Client: My target is a DUF4259 domain-containing protein from Phragmitibacter flavus: MLIFLQKRRLSRSSVKNMGAWGTRSFENDQAMDWLDGFRDAPSERFITATLSDPCDSADSDPEGAIAAGEVVSYLCGIPPEVPHDELKGLPWISISPFLRRDAARALNRVMNSSWLRSSWEETELLDAWIAEITDLQRRLTKQ

My starting design is a 75-residue minibinder: SKEEDEEIFKELTRAFIKAGMFTEAYYVQKAFKSKLSSEELKKVLRELYEEIKKEPGPDNDEKLEVIEILIKELN

The two are predicted to dock like this:
């Protein structure tokens, strides 16, 4: 399984042009930069600022919005089946009871109508990326 | 005035609910607790609930549920 994933990453030059090495939430430069910013000064405001405009303006960060969604899921205690090692030791913050909903709504916009979706449509990896986002959405909307 | 505070609360809450920014709607409610009673806040939220219920729009079921939760937070 690891060899298959590594093989896909090495054979996908258009994915590398996106600053990505896979379809998982933290397998790209923008998500890692977003996470570094969050770790440096953790706050709900940092999360809501990203989620309020996930894909509509020049300042939007759809990969950061996906990262923010994963952080929300992690803080709620609902990790994916295969954990994100990037989140080990993540600082805890208090979050509003509605942040999961805000994240899920933002991710629906990213998945359906962002430039990031359009970029993945140009690859053979769109379905894998959609599966990743869909799993995150299920975790955010789970009770 | 209380009428002005109710109007501002309603318009801010409506804007955030319609935008799907539910954490921001929650913060508006918390901010207005110093200006309006729980019953005044609930009255405005019930008005907004009925307005959204009658108006076609995306995700109305979720928006109505969020308003119900906001009302419950005032009990």
């Amino acid at each position: 399984m690891l060899i298959f994933l590594q093989k896909r990453r090495l054979s996908r030059s258009s994915v590398k042009n996106m600053g990505a090495w896979g379809t998982r939430s933290f397998e790209n430069d923008q998500a890692m930069d977003w996470l570094d910013g969050f770790r440096d000064a953790p706050s709900e405001r940092f999360i809501t600022a990203t989620l309020s405009d996930p894909c509509d303006s020049a300042d939007s960060d759809p990969e950061g919005a996906i990262a923010a969604g994963e952080v929300v899921s992690y803080l709620c205690g609902i990790p994916p089946e295969v954990p994100h090692d990037e989140l080990k030791g993540l600082p805890w913050i208090s979050i509003s009871p509605f942040l999961r909903r805000d994240a899920a709504r933002a991710l629906n916009r990213v998945m359906n109508s962002s430039w990031l979706r359009s970029s993945w449509e140009e690859t053979e990896l769109l379905d894998a990326w959609i599966a990743e986002i869909t799993d995150l959405q299920r975790r955010l909307t789970k009770q | 005035s209380k009428e002005e505070d109710e109007e501002i609360f309603k318009e801010l809450t409506r804007a955030f609910i319609k935008a799907g920014m539910f954490t921001e709607a929650y913060y508006v409610q918390k901010a207005f607790k110093s200006k309006l009673s729980s019953e005044e806040l609930k009255k405005v939220l019930r008005e907004l609930y009925e307005e959204i219920k009658k108006e076609p729009g995306p995700d109305n079921d979720e928006k109505l549920e969020v308003i119900e939760i906001l009302i419950k937070e005032l009990n």

Where does it sit?

Consultant: On a mostly helical site. The target offers a hydrophobic patch at Pro97 and Phe98, a polar cluster of Glu44, Thr48, Ser96 and Asp102, and two positive side chains, Arg101 and Arg105. The binder faces these with helices 2 and 4 and nearby loops. All structures and outcomes here are computed predictions, untested by experiment.

Client: Binder Gly20 makes a backbone hydrogen bond to target Arg105, and Ile69 rests on target Phe98. If we change Gly20 to Tyr and Ile69 to Gly, do we lose affinity?

Consultant: No, we are predicted to gain it, and both mutations carry forward. Tyr20 lies against Arg105, Gly69 hardly reaches Phe98, and binder Glu73 now meets target Pro97. The added ring may help, but this trial cannot separate the mutations.

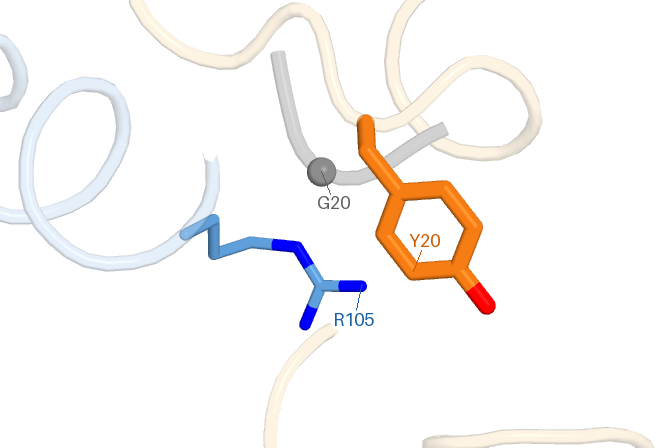
Gly20 to Tyr beside target Arg105, with the old residue gray, the new orange and the target's residues blue. These views use one predicted model apiece and draw its polar contacts as dashes; the text goes by what most predictions agree on, which may be fewer bonds.

Client: Binder Tyr27 touches and hydrogen-bonds to target Glu44. Explain what Tyr27 to His does to binding.

Consultant: It enhances predicted binding and joins the best design so far. His27 keeps the hydrogen bond without pressing against Glu44, so a smaller polar ring may fit more comfortably beside that carboxylate.

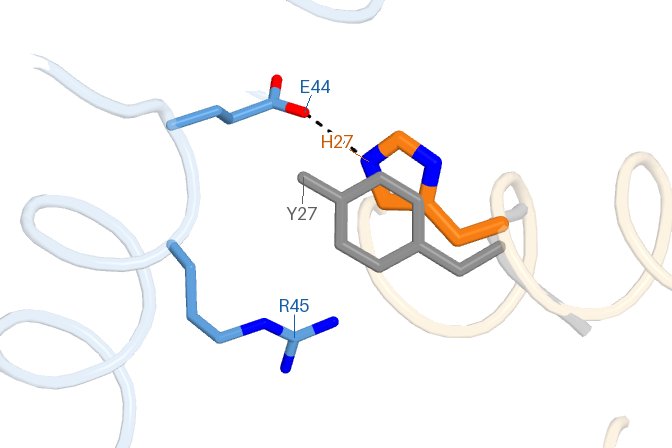
Tyr27 to His near target Glu44 and Arg45.

Client: Binder Phe22 lies against target Arg101, Asp102 and Arg105, its backbone bonded to Asp102. Tell me what Phe22 to Arg does to affinity.

Consultant: It lowers predicted affinity sharply, so Phe22 stays. No reliable bound arrangement emerges. A positive charge beside two target arginines is probably repelled.

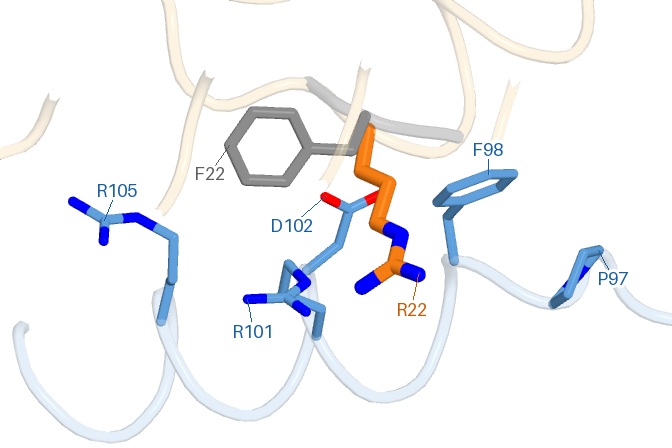
Phe22 to Arg, overlaid on the earlier pose, near target Arg101, Asp102 and Arg105.

Client: Binder Thr23 hydrogen-bonds to target Ser96, Asp102 and the Leu99 backbone, while Glu62 forms salt bridges with both target arginines. Do Thr23 to Asn and Glu62 to Tyr make the binder stickier?

Consultant: No, it is modelled as far less sticky, with no dependable placement. Disturbing the hydrogen bonds and removing the charge could each be responsible.

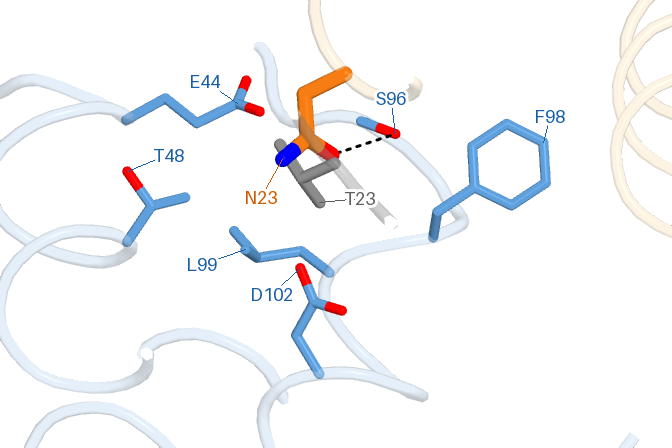
Thr23 to Asn among target Thr48, Ser96, Leu99 and Asp102.

Client: Binder Tyr20 lies against target Arg105. Is Tyr20 to Leu expected to keep, gain or lose binding?

Consultant: It is expected to lose binding. Leu20 still touches Arg105, but binder Phe22 and Glu62 no longer pack against it. A flat aromatic ring may hold arginine's flat charged group in place better than a branched chain does.

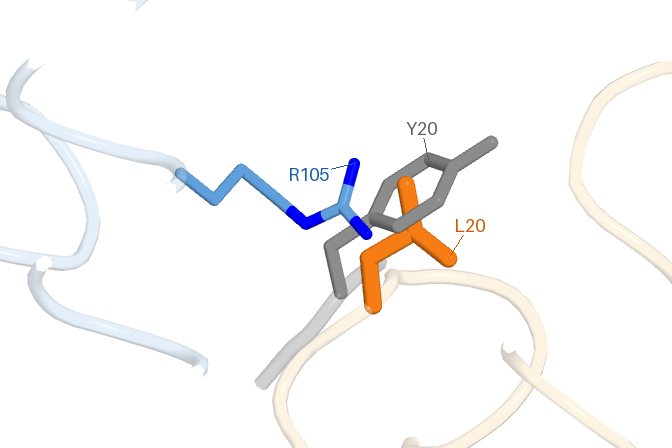
Tyr20 to Leu beside target Arg105.

Client: Back to binder Phe22, against target Asp102 and both arginines. If we change Phe22 to Ile, do we lose affinity?

Consultant: Yes, predicted affinity falls steeply. Ile22 keeps the Asp102 contacts and touches target Phe98, but reaches neither arginine. Hydrophobicity alone seems insufficient, and the position probably needs a broad aromatic face.

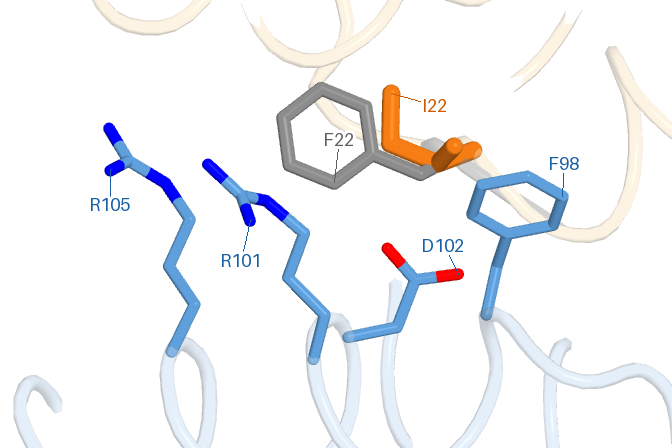
Phe22 to Ile with target Phe98, Arg101, Asp102 and Arg105.

Client: Besides its hydrogen bonds, binder Thr23 nestles against target Glu44, Thr48 and Ser96, while Gly69 grazes target Phe98. Explain what Thr23 to Ser with Gly69 to Ile does.

Consultant: The pair greatly impairs predicted binding. Ile69 regains contact with Phe98. Ser23 still bonds to target Ser96 and Asp102, but loses the packing and the bond to target Leu99. That suggests threonine's methyl group matters, although Ile69 may share the blame.

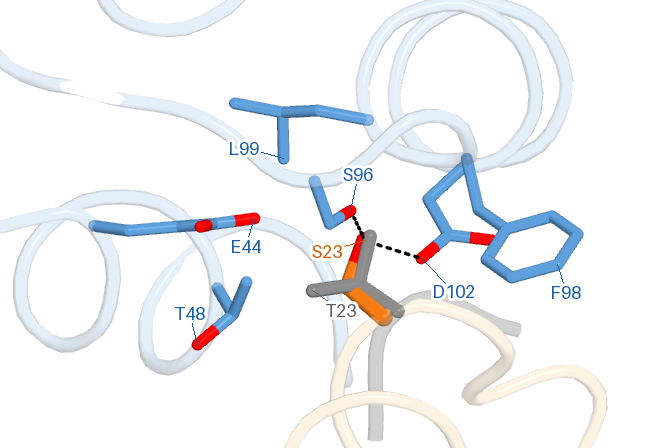
Thr23 to Ser among target Glu44, Thr48, Ser96, Leu99 and Asp102.

Client: Binder Glu62 pairs with target Arg101 and Arg105. Tell me what Glu62 to Asn does to affinity.

Consultant: It lowers computed affinity greatly, leaving no convincing complex. Asparagine is shorter and neutral, so the likely cost is lost attraction to the arginines.

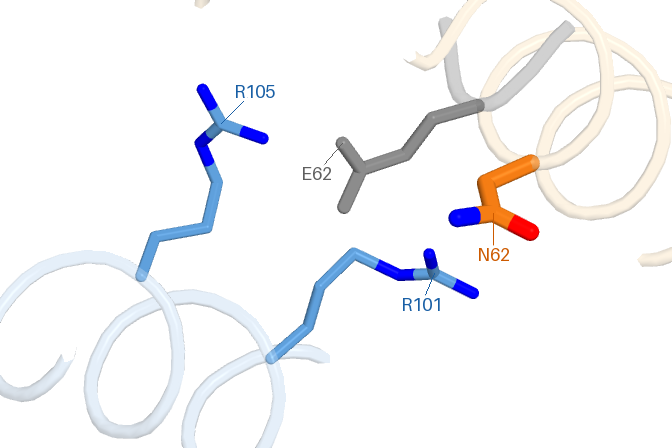
Glu62 to Asn, overlaid on the earlier pose, beside target Arg101 and Arg105.

Client: Along the same helix as Glu62 and its salt bridges, binder Glu73 touches target Pro97 and Phe98. Do Glu62 to Pro and Glu73 to Phe make it stickier?

Consultant: No, far less sticky by prediction, and its position becomes uncertain. Proline removes the charge and may distort helix 4. The effect of Phe73 cannot be read separately.

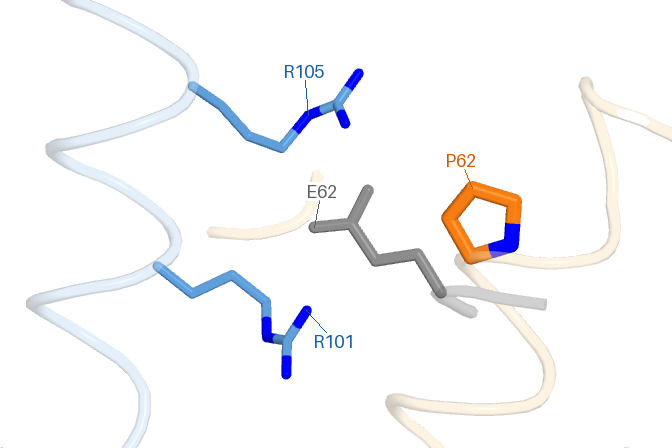
Glu62 to Pro, overlaid on the earlier pose, beside target Arg101 and Arg105.

Client: Binder Asp59, in a loop, forms a salt bridge with target Arg105. Should Asp59 to Glu keep, gain or lose binding?

Consultant: It is expected to lose a great deal against the best design so far. There is no trustworthy pose, so contacts cannot explain why one extra methylene, with the charge unchanged, costs so much here.

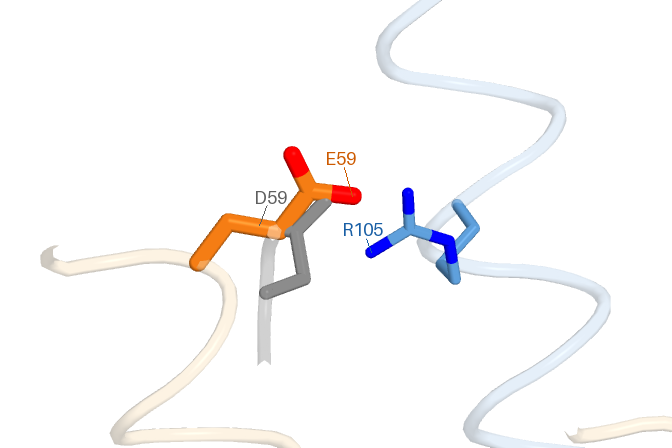
Asp59 to Glu, overlaid on the earlier pose, beside target Arg105.

Client: Binder Phe22 meets both target arginines, and Val66 sits against target Phe98 and Arg101. If we change Phe22 to Arg and Val66 to Pro, do we lose affinity?

Consultant: Yes, modelled affinity falls sharply, with no clear binding mode. Arg22 is already damaging alone, and a proline within helix 4 may add strain.

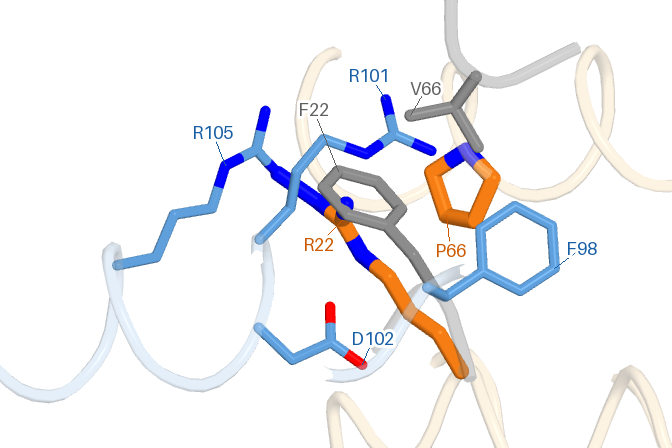
Phe22 to Arg and Val66 to Pro near target Phe98, Arg101, Asp102 and Arg105.

Client: Binder Glu24 hydrogen-bonds to target Thr48, and Leu70 rests on target Phe98. Explain what Glu24 to Ala with Leu70 to Glu does.

Consultant: It severely impairs predicted binding, and the binder cannot be placed reliably. A charge against Phe98 is plausibly costly, though the loss of Glu24's hydrogen bond may contribute.

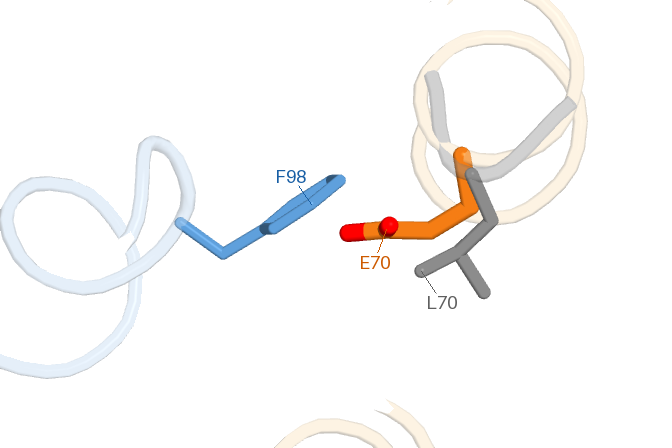
Leu70 to Glu, overlaid on the earlier pose, beside target Phe98.

Client: Take that contact with target Phe98 alone. Tell me what binder Leu70 to Lys does to affinity.

Consultant: It lowers predicted affinity greatly, again without a credible pose. Both trials placing a charge here fare badly, which suggests Phe98 needs a nonpolar neighbor at this position.

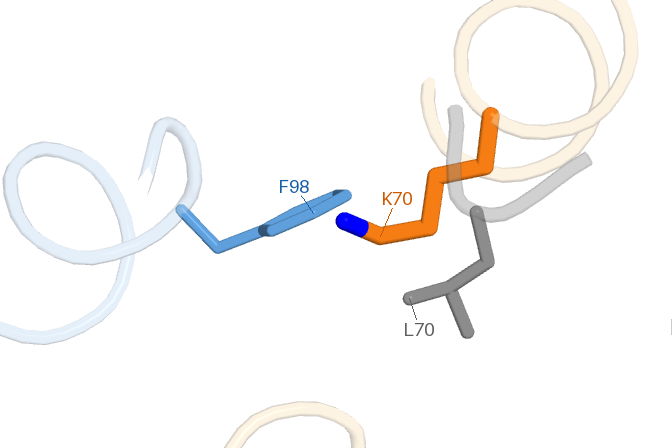
Leu70 to Lys, overlaid on the earlier pose, beside target Phe98.

Client: Binder Thr23 sits in the target's polar cluster, and Val66 against target Phe98 and Arg101. Do Thr23 to His and Val66 to Gln make it stickier?

Consultant: No, it is predicted to be much less sticky, with no well-defined complex. Histidine may crowd threonine's niche, and glutamine brings a polar group to the hydrophobic patch. Either could account for it.

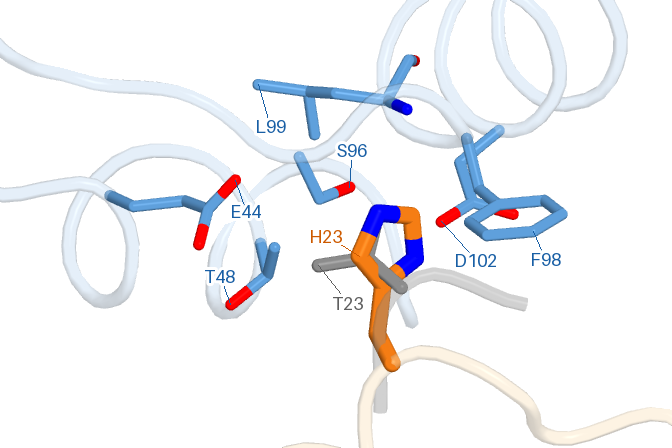
Thr23 to His, overlaid on the earlier pose, among target Thr48, Ser96, Leu99 and Asp102.

Client: Binder Tyr26 covers target Ser96, Pro97 and Phe98, and Glu65 pairs with target Arg101. Would Tyr26 to His with Glu65 to Pro keep, gain or lose binding?

Consultant: It is expected to lose heavily. His26 keeps those contacts and hydrogen-bonds to Ser96, but binder Thr23 loses its own bond there, and Pro65 scarcely reaches Arg101. The missing salt bridge and a proline in the helix are plausible causes, without clearing His26.

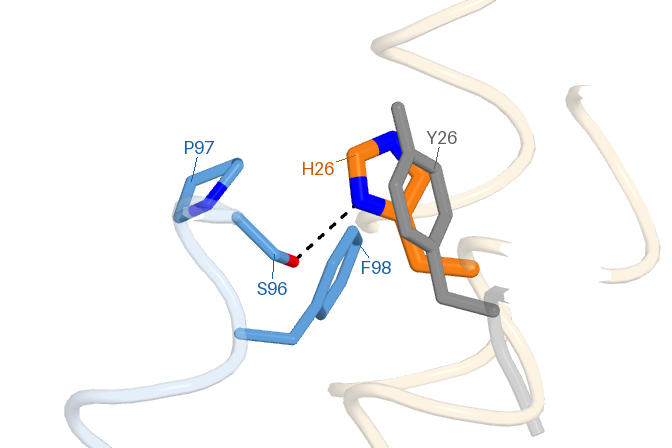
Tyr26 to His against target Ser96, Pro97 and Phe98.

Client: Binder Tyr20 leans on target Arg105, and Glu65 has that bridge to target Arg101. If we change Tyr20 to Val and Glu65 to Asp, do we lose affinity?

Consultant: Yes, computed affinity falls a long way. Val20 still touches Arg105, while Asp65 forms no salt bridge. Aspartate seems too short, and losing the ring probably hurts too, as the Leu20 trial suggests.

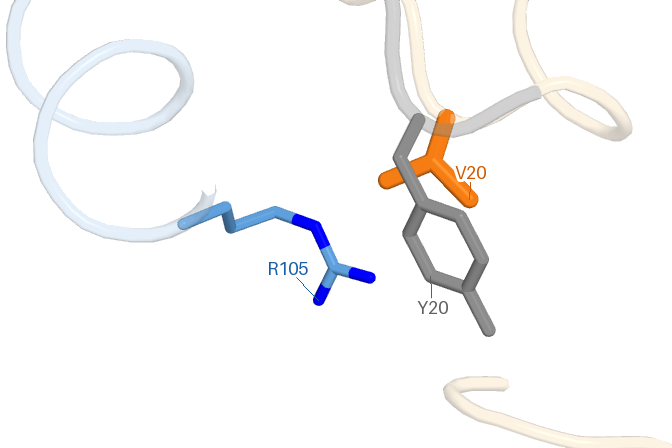
Tyr20 to Val beside target Arg105.

Client: Binder Glu4, in helix 1, has no lasting target contact, while Glu24 bonds to target Thr48. Explain what Glu4 to Ile with Glu24 to Asp does.

Consultant: It impairs predicted binding. Neither new residue touches the target consistently. The shorter acid apparently cannot reach Thr48, though Ile4 could also affect the binder's own fold.

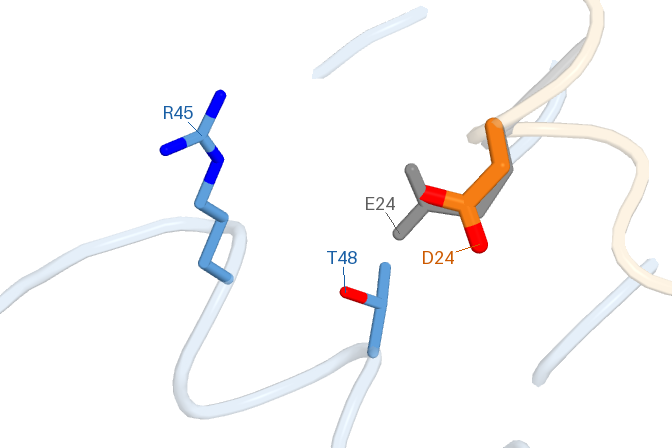
Glu24 to Asp near target Arg45 and Thr48.

Client: Binder Phe22 contacts target Arg101, Asp102 and Arg105, and Asp59 pairs with Arg105. Tell me what Phe22 to Trp with Asp59 to Glu does to affinity.

Consultant: It raises predicted affinity, and both mutations enter the best design so far. Trp22 spans target Phe98, Arg101 and Asp102 and keeps the backbone bond. Glu59 bridges to Arg105, while binder Glu62 now pairs only with Arg101. Since Glu59 alone is strongly unfavorable, tryptophan makes the difference, perhaps because its larger ring reaches both Phe98 and Arg101. Whether Glu59 helps alongside it is unknown.

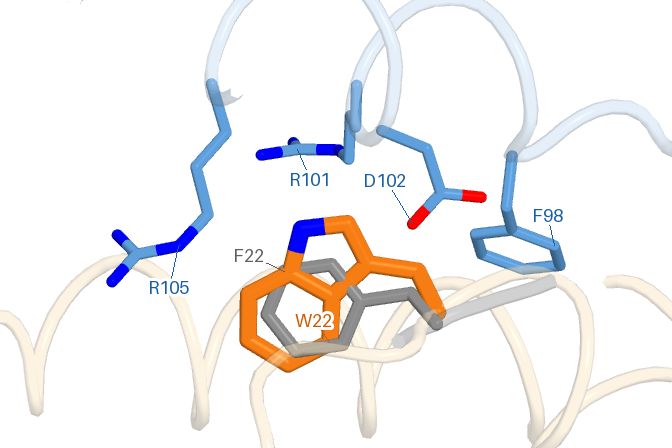
Phe22 to Trp with target Phe98, Arg101, Asp102 and Arg105.

Client: In that design, binder Met21 only brushes target Asp102, and Glu24 sits near the same residue's like charge. Do Met21 to Lys and Glu24 to Leu make it stickier?

Consultant: No, it is modelled as less sticky. Lys21 touches target Ser52 and bonds to its backbone, Leu24 makes no stable contact, and binder Trp22 loses target Phe98. That loss may outweigh the new bond and any relief from repulsion, but neither mutation can be singled out.

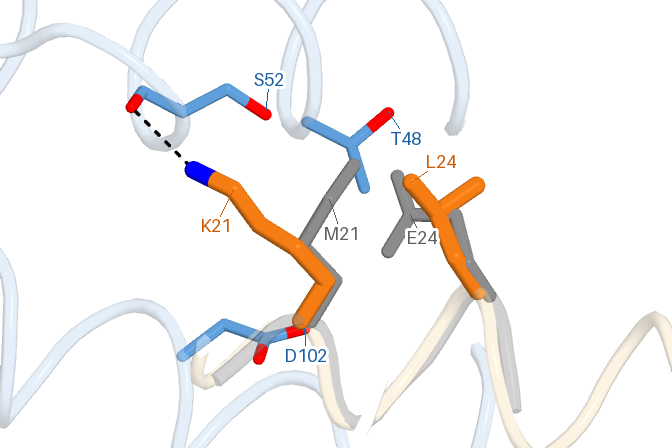
Met21 to Lys and Glu24 to Leu near target Thr48, Ser52 and Asp102.

Client: Which design is best overall?

Consultant: The one carrying Gly20 to Tyr, Phe22 to Trp, Tyr27 to His, Asp59 to Glu and Ile69 to Gly. It is predicted to bind far better than the start, with a confidently modelled interface. Its sequence is: SKEEDEEIFKELTRAFIKAYMWTEAYHVQKAFKSKLSSEELKKVLRELYEEIKKEPGPENDEKLEVIEGLIKELN

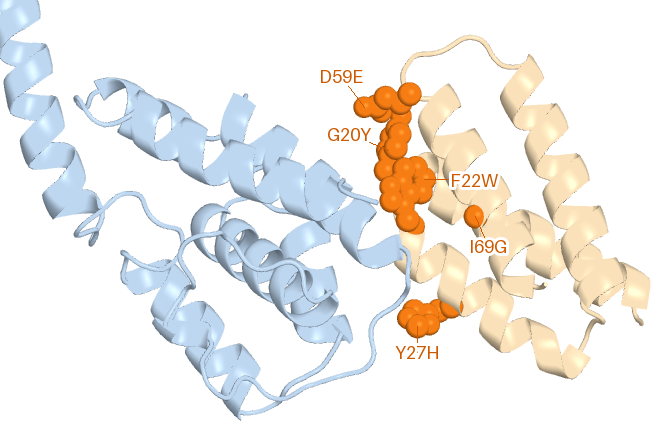
The final complex, with the target pale blue, the binder pale orange and side chains that differ from the start as orange spheres.

Client: What does this target want from a binder?

Consultant: The predictions favor aromatic rings against the target's arginines: tyrosine at binder position 20 on Arg105, and tryptophan at 22 across Arg101 and Phe98. They favor threonine at 23, which combines close packing with hydrogen bonds to target Ser96, Leu99 and Asp102, although its replacements all come with a second mutation. Nearby, binder Tyr26 covers the target loop at Ser96 and Pro97, and histidine at 27 suits target Glu44.

They also favor acids at binder positions 59, 62 and 65 that can reach the arginines, and nonpolar side chains at 66 and 70 against target Phe98, with the clearest evidence at 62 and 70.

They disfavor a positive or aliphatic residue at 22, a charge at 70, a neutral residue at 62 and, judging from paired mutations, shortened acids at 24 and 65 or prolines in helix 4. Even a conservative swap needs judging in context, since glutamate at 59 fares badly with Phe22 and well with Trp22.